# Design review: a minibinder for an HTH cro/C1-type domain-containing protein

The target was an HTH cro/C1-type domain-containing protein from Enterobacterales.

Target sequence: MAQLPSDSADKQVGQRIQMRRKELGMTAQHLAELVDISHQQLSRYERGTNKINVAHLVNIAVKLNTPISWFFIDCFSTFENDVQKQQDFAPVKDADLKSRLDNIWPRLTHEQRRILIMFLDKYTKQ

Starting binder: SREREIERERREFLRLLEEVFGYFVAEGVKRGGLSLEEAAQMVADYREAVRAANEMYDRRLRAL

Predicted complex (target, then binder):
């Protein structure tokens, strides 16, 4: 089955940006100021008429206090009832990831290690 | 030993997966080459890992 077109992803992600912004009671101008892009550029992102710069999306996600993965939910052919886990959203410290992994690794079970390695393999391939 | 311990472990492991995901997204952005389509694939892979983790913990809860 073919993947969704990339222009469809821009529309889907843009709609979610606007949805979340409005849920927080934030104007497009205010969000644009917070993420240091023009109001017009943000408006184009929200309408899906421009390719979305992922660096801007990362900053938008931070300012909207929303996991970046949330903006992509409509890009996938998944269950309509995709229950989002509720977690305390704590800021990520500037910890060295390698040092943190070295500390955590001995405490992981075999099954946890398998899941983590399968995940890492997808991101670190060659 | 109890349900609460398993749920604490779940929360901690899901947080680790999220931190790894965030790290690689940030690295992709720094390298100046992460397209929205590539980011969407990274999200799909992350969601798959979260699903597998939740299935593992659900099984452990059912085994109590």
């Amino acid at each position: 089955m073919a993947q969704l077109p990339s222009d469809s992803a821009d529309k889907q992600v843009g709609q979610r940006i606007q949805m979340r912004r409005k849920e927080l009671g934030m104007t497009a101008q205010h969000l644009a100021e917070l993420v240091d892009i023009s109001h017009q550029q943000l408006s184009r992102y929200e309408r899906g008429t421009n390719k979305i710069n992922v660096a801007h999306l990362v900053n938008i996600a931070v300012k909207l206090n929303t996991p970046i993965s949330w903006f992509f939910i409509d890009c996938f052919s998944t269950f309509e009832n995709d229950v989002q886990k509720q977690q305390d959203f704590a800021p990520v410290k500037d910890a060295d990831l390698k040092s943190r992994l070295d500390n955590i690794w001995p405490r992981l079970t075999h099954e946890q290690r398998r899941i983590l390695i399968m995940f890492l393999d997808k991101y670190t391939k060659q | 030993s109890r349900e609460r311990e398993i749920e604490r472990e779940r929360r901690e492991f899901l947080r680790l997966l999220e931190e790894v995901f965030g790290y690689f997204v940030a690295e992709g952005v720094k390298r100046g080459g992460l397209s929205l389509e590539e980011a969407a694939q990274m999200v799909a892979d992350y969601r798959e890992a979260v699903r597998a983790a939740n299935e593992m913990y659900d099984r452990r809860l059912r085994a109590l």

All structures, and all judgments of whether a mutation strengthened, weakened or preserved binding, were computed rather than measured.

## The nonpolar face of binder helix 1

The first mutant carried F21Y, which I read as a large loss for predicted binding against the starting design, the initial reference. Binder Phe21 had rested against target Ile68 and Tyr123, whereas the mutant could not be placed reliably on the target. Tyrosine adds only a hydroxyl, so the site may have lacked room for a longer, polar-tipped ring.

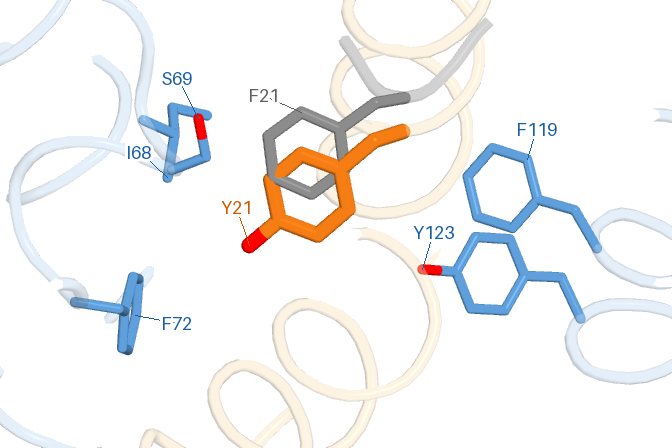
F21Y near target Ile68, Phe119 and Tyr123, with the old side chain in gray, the new one in orange and target residues in blue. These views use one predicted model apiece and draw its polar contacts as dashes; the text follows the consensus of the predictions, so the two can differ.

Applied to this binder, F13D was predicted to be highly detrimental to binding. Binder Phe13 had lain against target Leu108, Gln112 and Ile115. With aspartate, the binder settled in a different position, where the new residue formed a salt bridge with target Lys122. That pairing was apparently a poor substitute for covering a largely nonpolar patch with a ring.

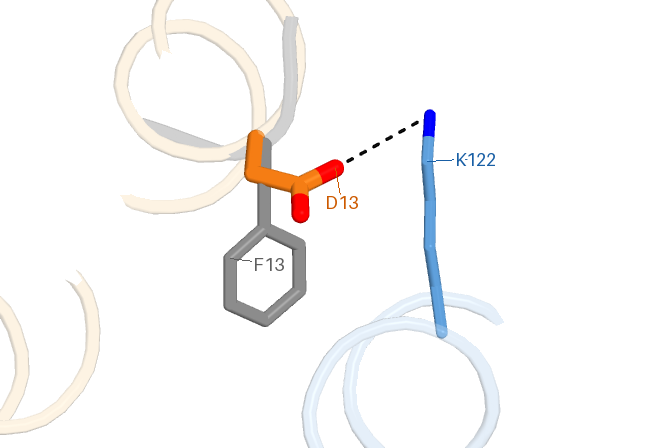
F13D and target Lys122, with the old binder laid onto the new pose.

The L17K mutant's modelled grip on the target was looser than the reference's. Binder Leu17 had leaned on target Phe119, while lysine only grazed that ring and target Ile115. Binder Glu18 picked up target Pro67 and Ser69, but binder Val20, Phe21 and Ala52 each lost a contact. A charge probably fitted badly in this hydrophobic seam.

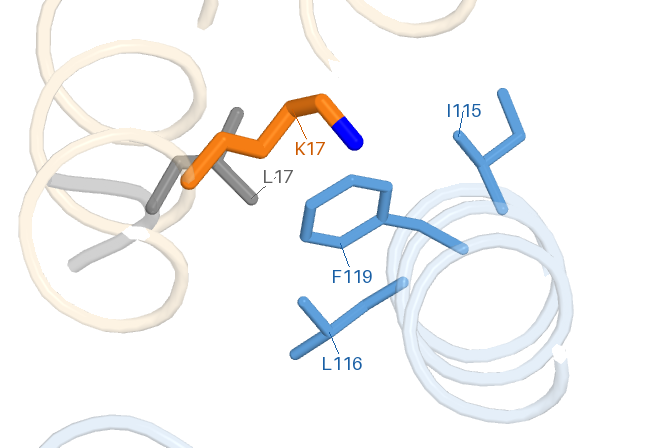
L17K beside target Ile115, Leu116 and Phe119.

## Around target Phe72, Phe76 and Arg100

As I see it, R47F in helix 2 was a gain for predicted binding. Binder Arg47 had touched only target Phe76. Phenylalanine kept that contact and also reached target Ser69, Ile73, Phe79 and Val83, a mostly hydrophobic surface that presumably suited a ring better than a charged group. This mutant became the reference.

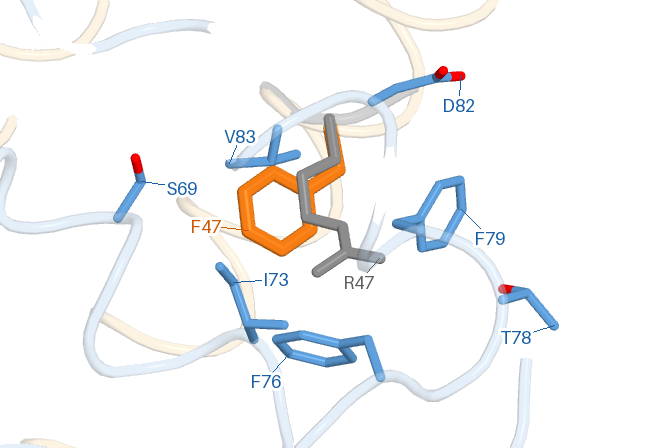
R47F with target Ser69, Ile73, Phe76, Phe79 and Val83.

On that background, L36K was predicted to be very harmful to binding. At the start of helix 2, binder Leu36 had nestled among target Ala9, Asp10, Val13, Ile52, Val54 and Phe72. The lysine mutant gave no trustworthy bound arrangement. Burying a charge in this mainly nonpolar pocket was probably too costly, even with an aspartate nearby.

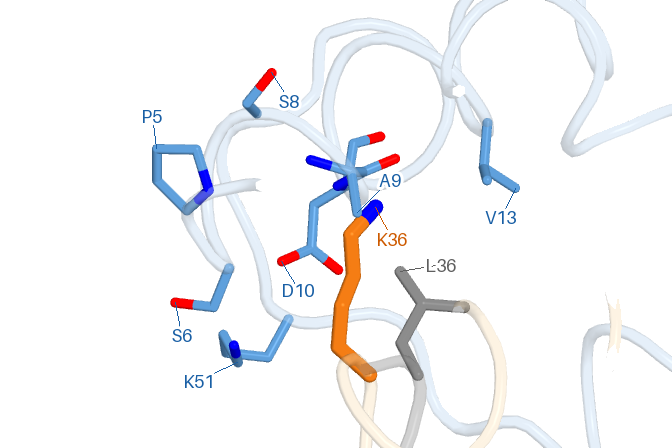
L36K laid onto the earlier design's pose, near target Ala9, Asp10, Val13 and Lys51.

The E19K mutant's computed hold on the target was weaker than before. Binder Glu19, in helix 1, had formed a salt bridge with target Arg100, but lysine found no lasting partner. The hydrogen bond from binder Tyr23 to target Asp94 and the salt bridge from binder Glu48 to target Lys122 also disappeared. Reversing the charge opposite an arginine was the likely cause.

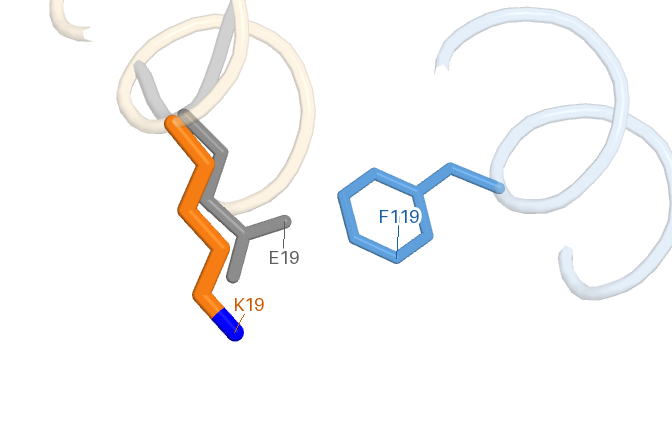
E19K and target Phe119, with the old binder laid onto the new pose.

To my eye, R15V was a non-event for predicted binding. Arginine and valine at this helix 1 position both merely brushed target Arg100. Removing a positive charge near another can help, but the two were perhaps too loosely engaged to matter. The reference kept Arg15.

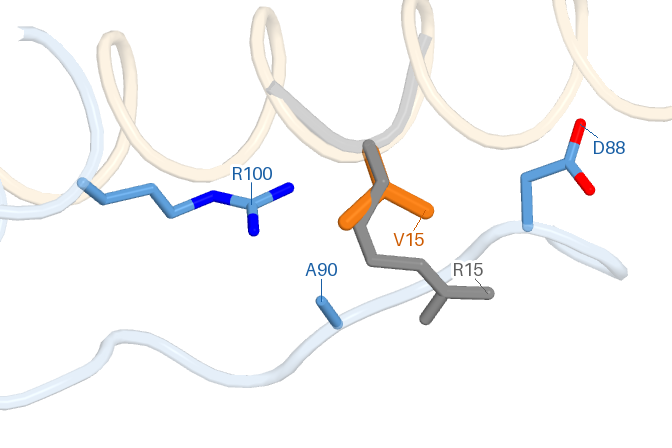
R15V near target Asp88, Ala90 and Arg100.

Applied to helix 2, V43Y was predicted to be neutral for binding. Tyrosine met the same target residues as valine had: Ser69, Phe72 and Phe76. Elsewhere, binder Glu18 gained a hydrogen bond to target Ser69, while binder Leu34 and Ala39 lost touch with target Val54. The larger side chain seemed to trade some contacts for others, and it was not retained.

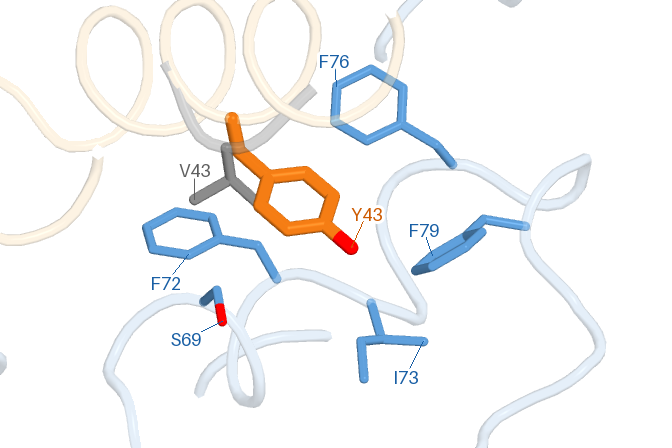
V43Y beside target Ser69, Phe72 and Phe76.

The L36H mutant's predicted grip was far looser than the reference's. Binder Leu36 had filled the pocket lined by target Ile52, Val54 and Phe72, and with histidine no dependable complex emerged. Taken with the lysine result, this suggested that the pocket disfavored polar side chains, whether flexible or ring-shaped.

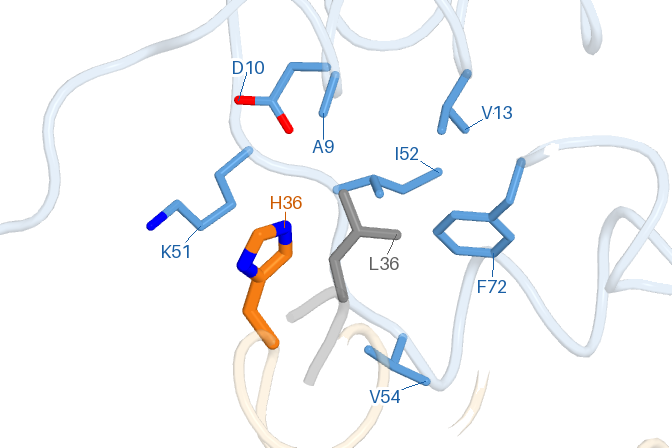
L36H among target Ala9, Asp10, Ile52, Val54 and Phe72.

## The C-terminal stretch of binder helix 2

The way I see it, Y57F was a gain for computed binding. Binder Tyr57 had hydrogen-bonded to target Gln112, which phenylalanine only skimmed. Meanwhile, target Asp94 exchanged its hydrogen bond with binder Tyr23 for a salt bridge with binder Lys30. These contacts did not clearly explain the improvement, though the hydroxyl was evidently dispensable. Y57F joined R47F in the reference.

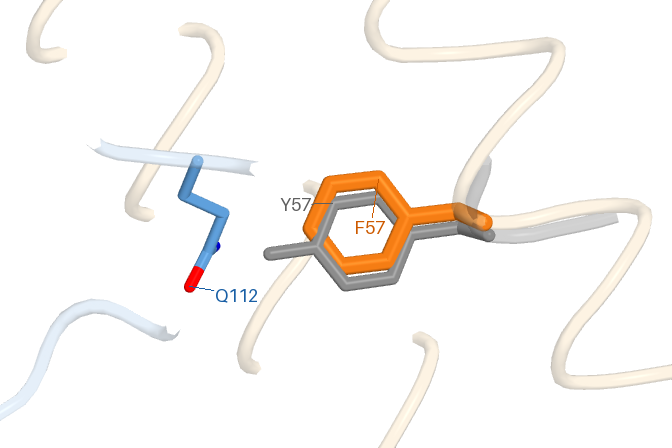
Y57F next to target Gln112.

In this binder, N54R was predicted to be detrimental to binding. Binder Asn54 had made glancing contact with target Asp82, and arginine formed no stable contact despite its complementary charge. Farther away, the new salt bridge to target Asp94 vanished and binder Phe24 parted from target Thr124. The local contacts offered little explanation for the loss.

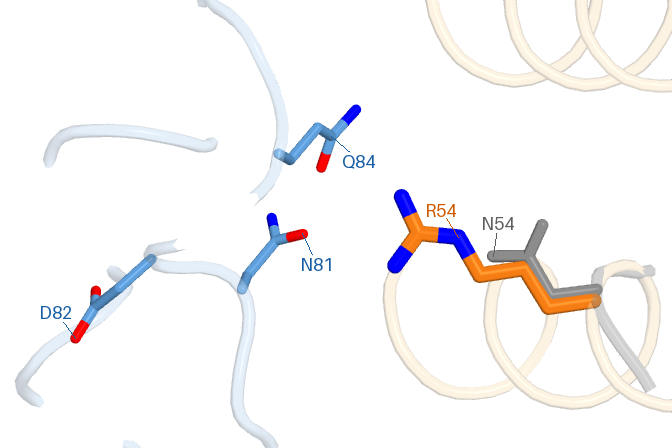
N54R near target Asn81, Asp82 and Gln84.

## Binder helix 1 at target Arg100 and Tyr123

The E19D mutant's modelled grip was neither tighter nor looser than before. Aspartate preserved the salt bridge with target Arg100 despite its shorter reach. Alongside E19K, this implied that negative charge mattered more than length here. Glu19 stayed in the reference.

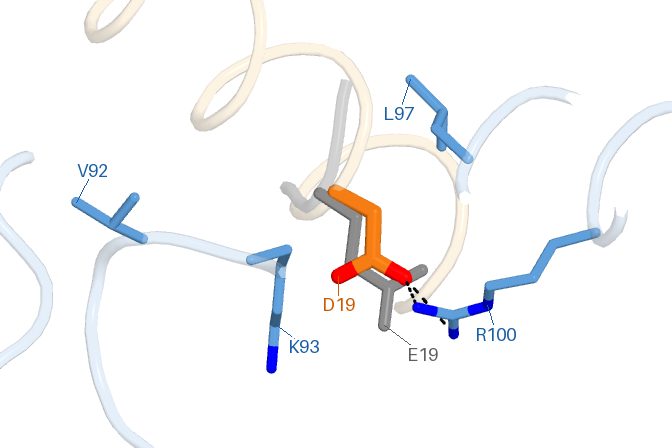
E19D with target Val92, Leu97 and Arg100.

I read F21N as a gain for predicted binding. Binder Phe21 had contacted target Ile68, Ser69 and Tyr123, whereas asparagine made a hydrogen bond to that tyrosine. Binder Val20 now also met target Tyr123, and binder Val25 reached target Ile68, although some contacts elsewhere lapsed. The smaller residue may have let its neighbors settle in while adding a polar link of its own. F21N was carried forward with R47F and Y57F.

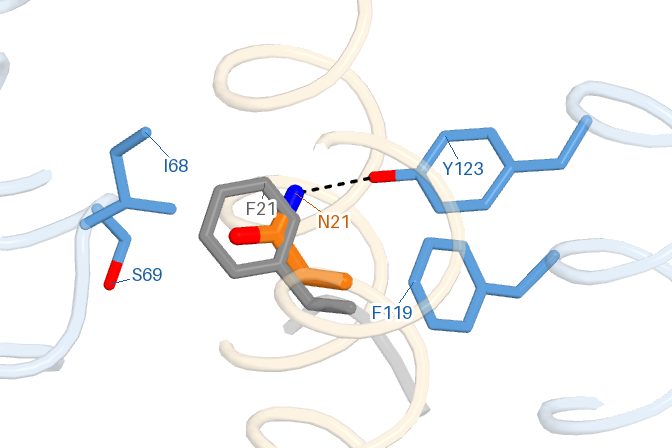
F21N beside target Ile68, Ser69, Phe119 and Tyr123.

## Around target Val54, Ser69 and Phe79

Applied to the updated reference, L36Q was predicted to weaken binding. Glutamine hydrogen-bonded to target Asp10 and lay against target Lys51, but gave up leucine's contacts with target Ala9, Ile52, Val54 and Phe72. The polar interaction apparently did not repay the lost hydrophobic burial.

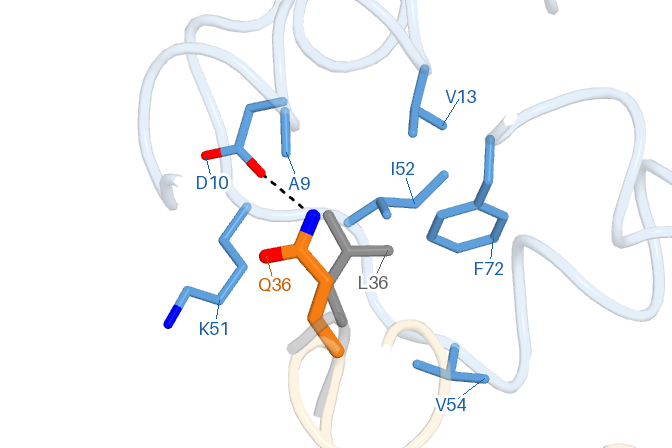
L36Q among target Asp10, Lys51, Ile52, Val54 and Phe72.

The Y46P mutant's expected hold on the target was much looser than before. Binder Tyr46 had spanned target Ser69 and Phe119, and the proline mutant had no well-defined placement. Proline removes both the ring and a backbone hydrogen-bond donor, so it may have distorted the middle of helix 2 as well as erasing contacts.

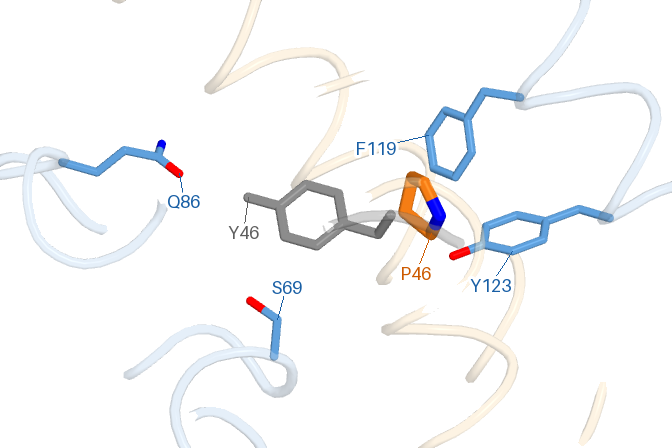
Y46P laid onto the earlier design's pose, near target Ser69, Phe119 and Tyr123.

In my view, E48D made no real difference to predicted binding. Binder Glu48, in helix 2, had only grazed target Phe79, and aspartate was just as tenuously in touch with target Lys122. The position seemed peripheral, and the reference kept its glutamate.

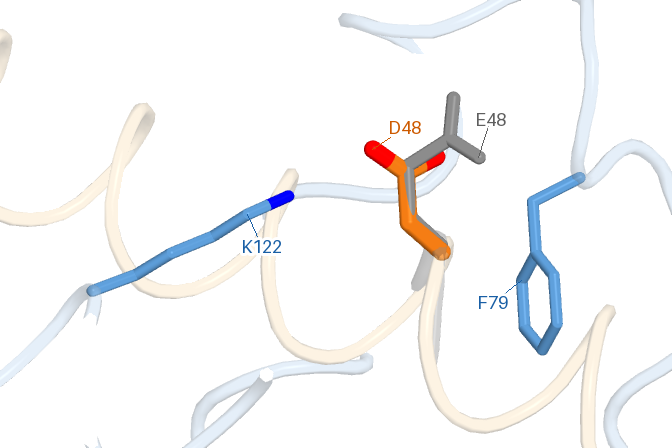
E48D with target Phe79 and Lys122.

Introduced into helix 2, A39L was predicted to be severely detrimental to binding. Binder Ala39 had touched target Val54, and leucine extended to target Ile68 and Phe72 as well. However, binder Val20, Val29 and Leu36 lost their respective contacts with target Tyr123, Val54 and Ala9. The extra bulk probably wedged apart a closely fitted region, gaining contacts at the expense of other residues.

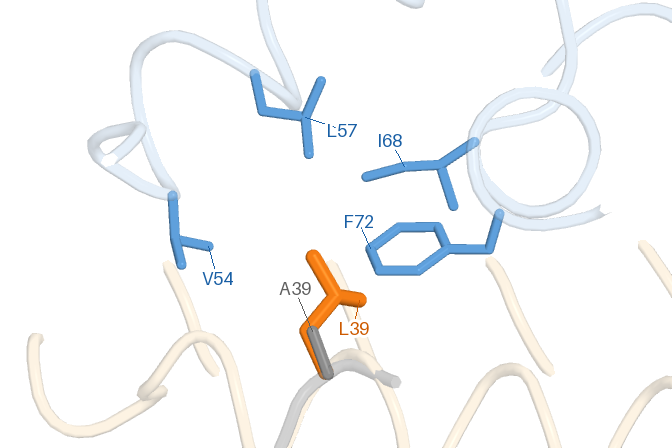
A39L among target Val54, Leu57, Ile68 and Phe72.

The N21Y mutant's computed grip was far weaker than the reference's. Tyrosine at this helix 1 position rested against target Ser69 and Tyr123, but the latter lost both its hydrogen bond with binder Asn21 and its contact with binder Val20. Tyrosine had now fared badly against both phenylalanine and asparagine, consistent with limited room at the site.

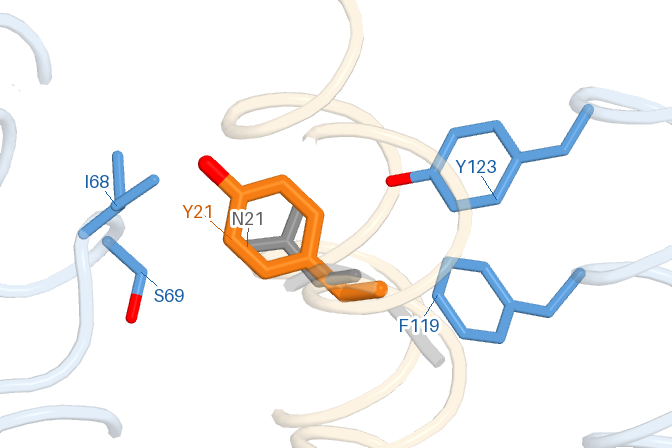
N21Y beside target Ile68, Ser69, Phe119 and Tyr123.

As I see it, R51D was a non-event for modelled binding. Binder Arg51, in helix 2, had hydrogen-bonded to the backbone of target Thr78 and lain along target Phe79, while aspartate scarcely reached that ring. Tolerance of a charge reversal suggested that these contacts added little overall. The mutation was not kept.

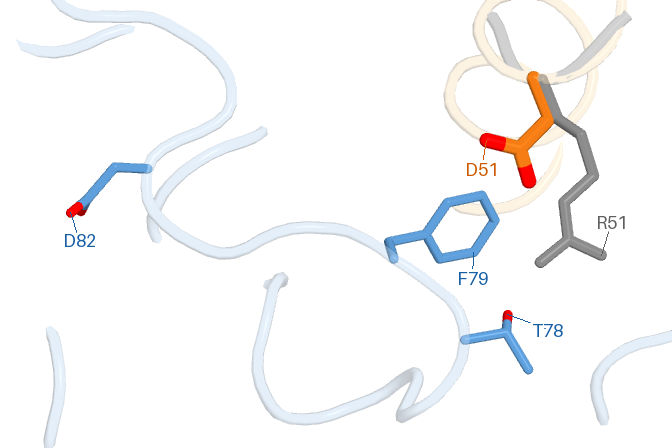
R51D near target Thr78, Phe79 and Asp82.

## The whole interface

The best design of the series combined F21N, R47F and Y57F, and its predicted binding was far better than the starting binder's.

Final binder: SREREIERERREFLRLLEEVNGYFVAEGVKRGGLSLEEAAQMVADYFEAVRAANEMFDRRLRAL

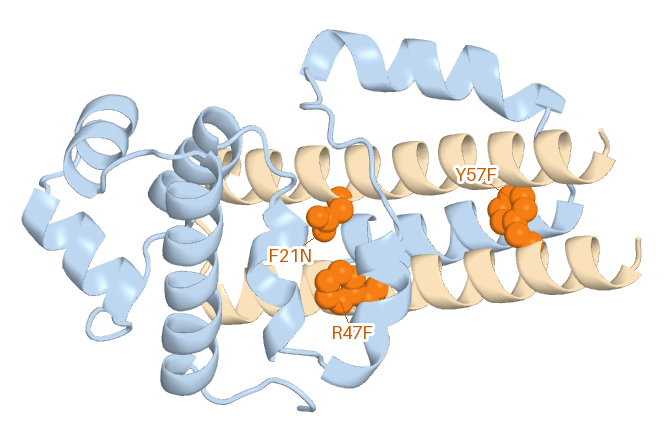
The final complex, with the target in pale blue, the binder in pale orange and the side chains that differ from the start as orange spheres.

The predictions favored a broad hydrophobic face spread over both binder helices. On helix 1, that meant Phe13 against target Leu108 and Ile115, and Leu17 against target Phe119. On helix 2, it meant Leu36 in the pocket around target Ile52, Val54 and Phe72, and Phe47 on the surface around target Phe76 and Phe79. Charged or polar alternatives ranked lower at all of these positions. Binder Tyr46 also looked worth keeping, although only proline was tried in its place.

Polar side chains were favored where they had a specific partner: an acid of either length at binder position 19 for target Arg100, and a compact asparagine at binder position 21 for target Tyr123. A hydrogen bond was no guarantee of benefit, since phenylalanine outranked tyrosine at binder position 57.

Binder positions 15, 43, 48 and 51 each tolerated the one substitution tried. In the binder, the predictions argued against charges on the hydrophobic face, lysine at position 19, tyrosine at 21, added bulk at 39, arginine at 54 and proline in the middle of helix 2.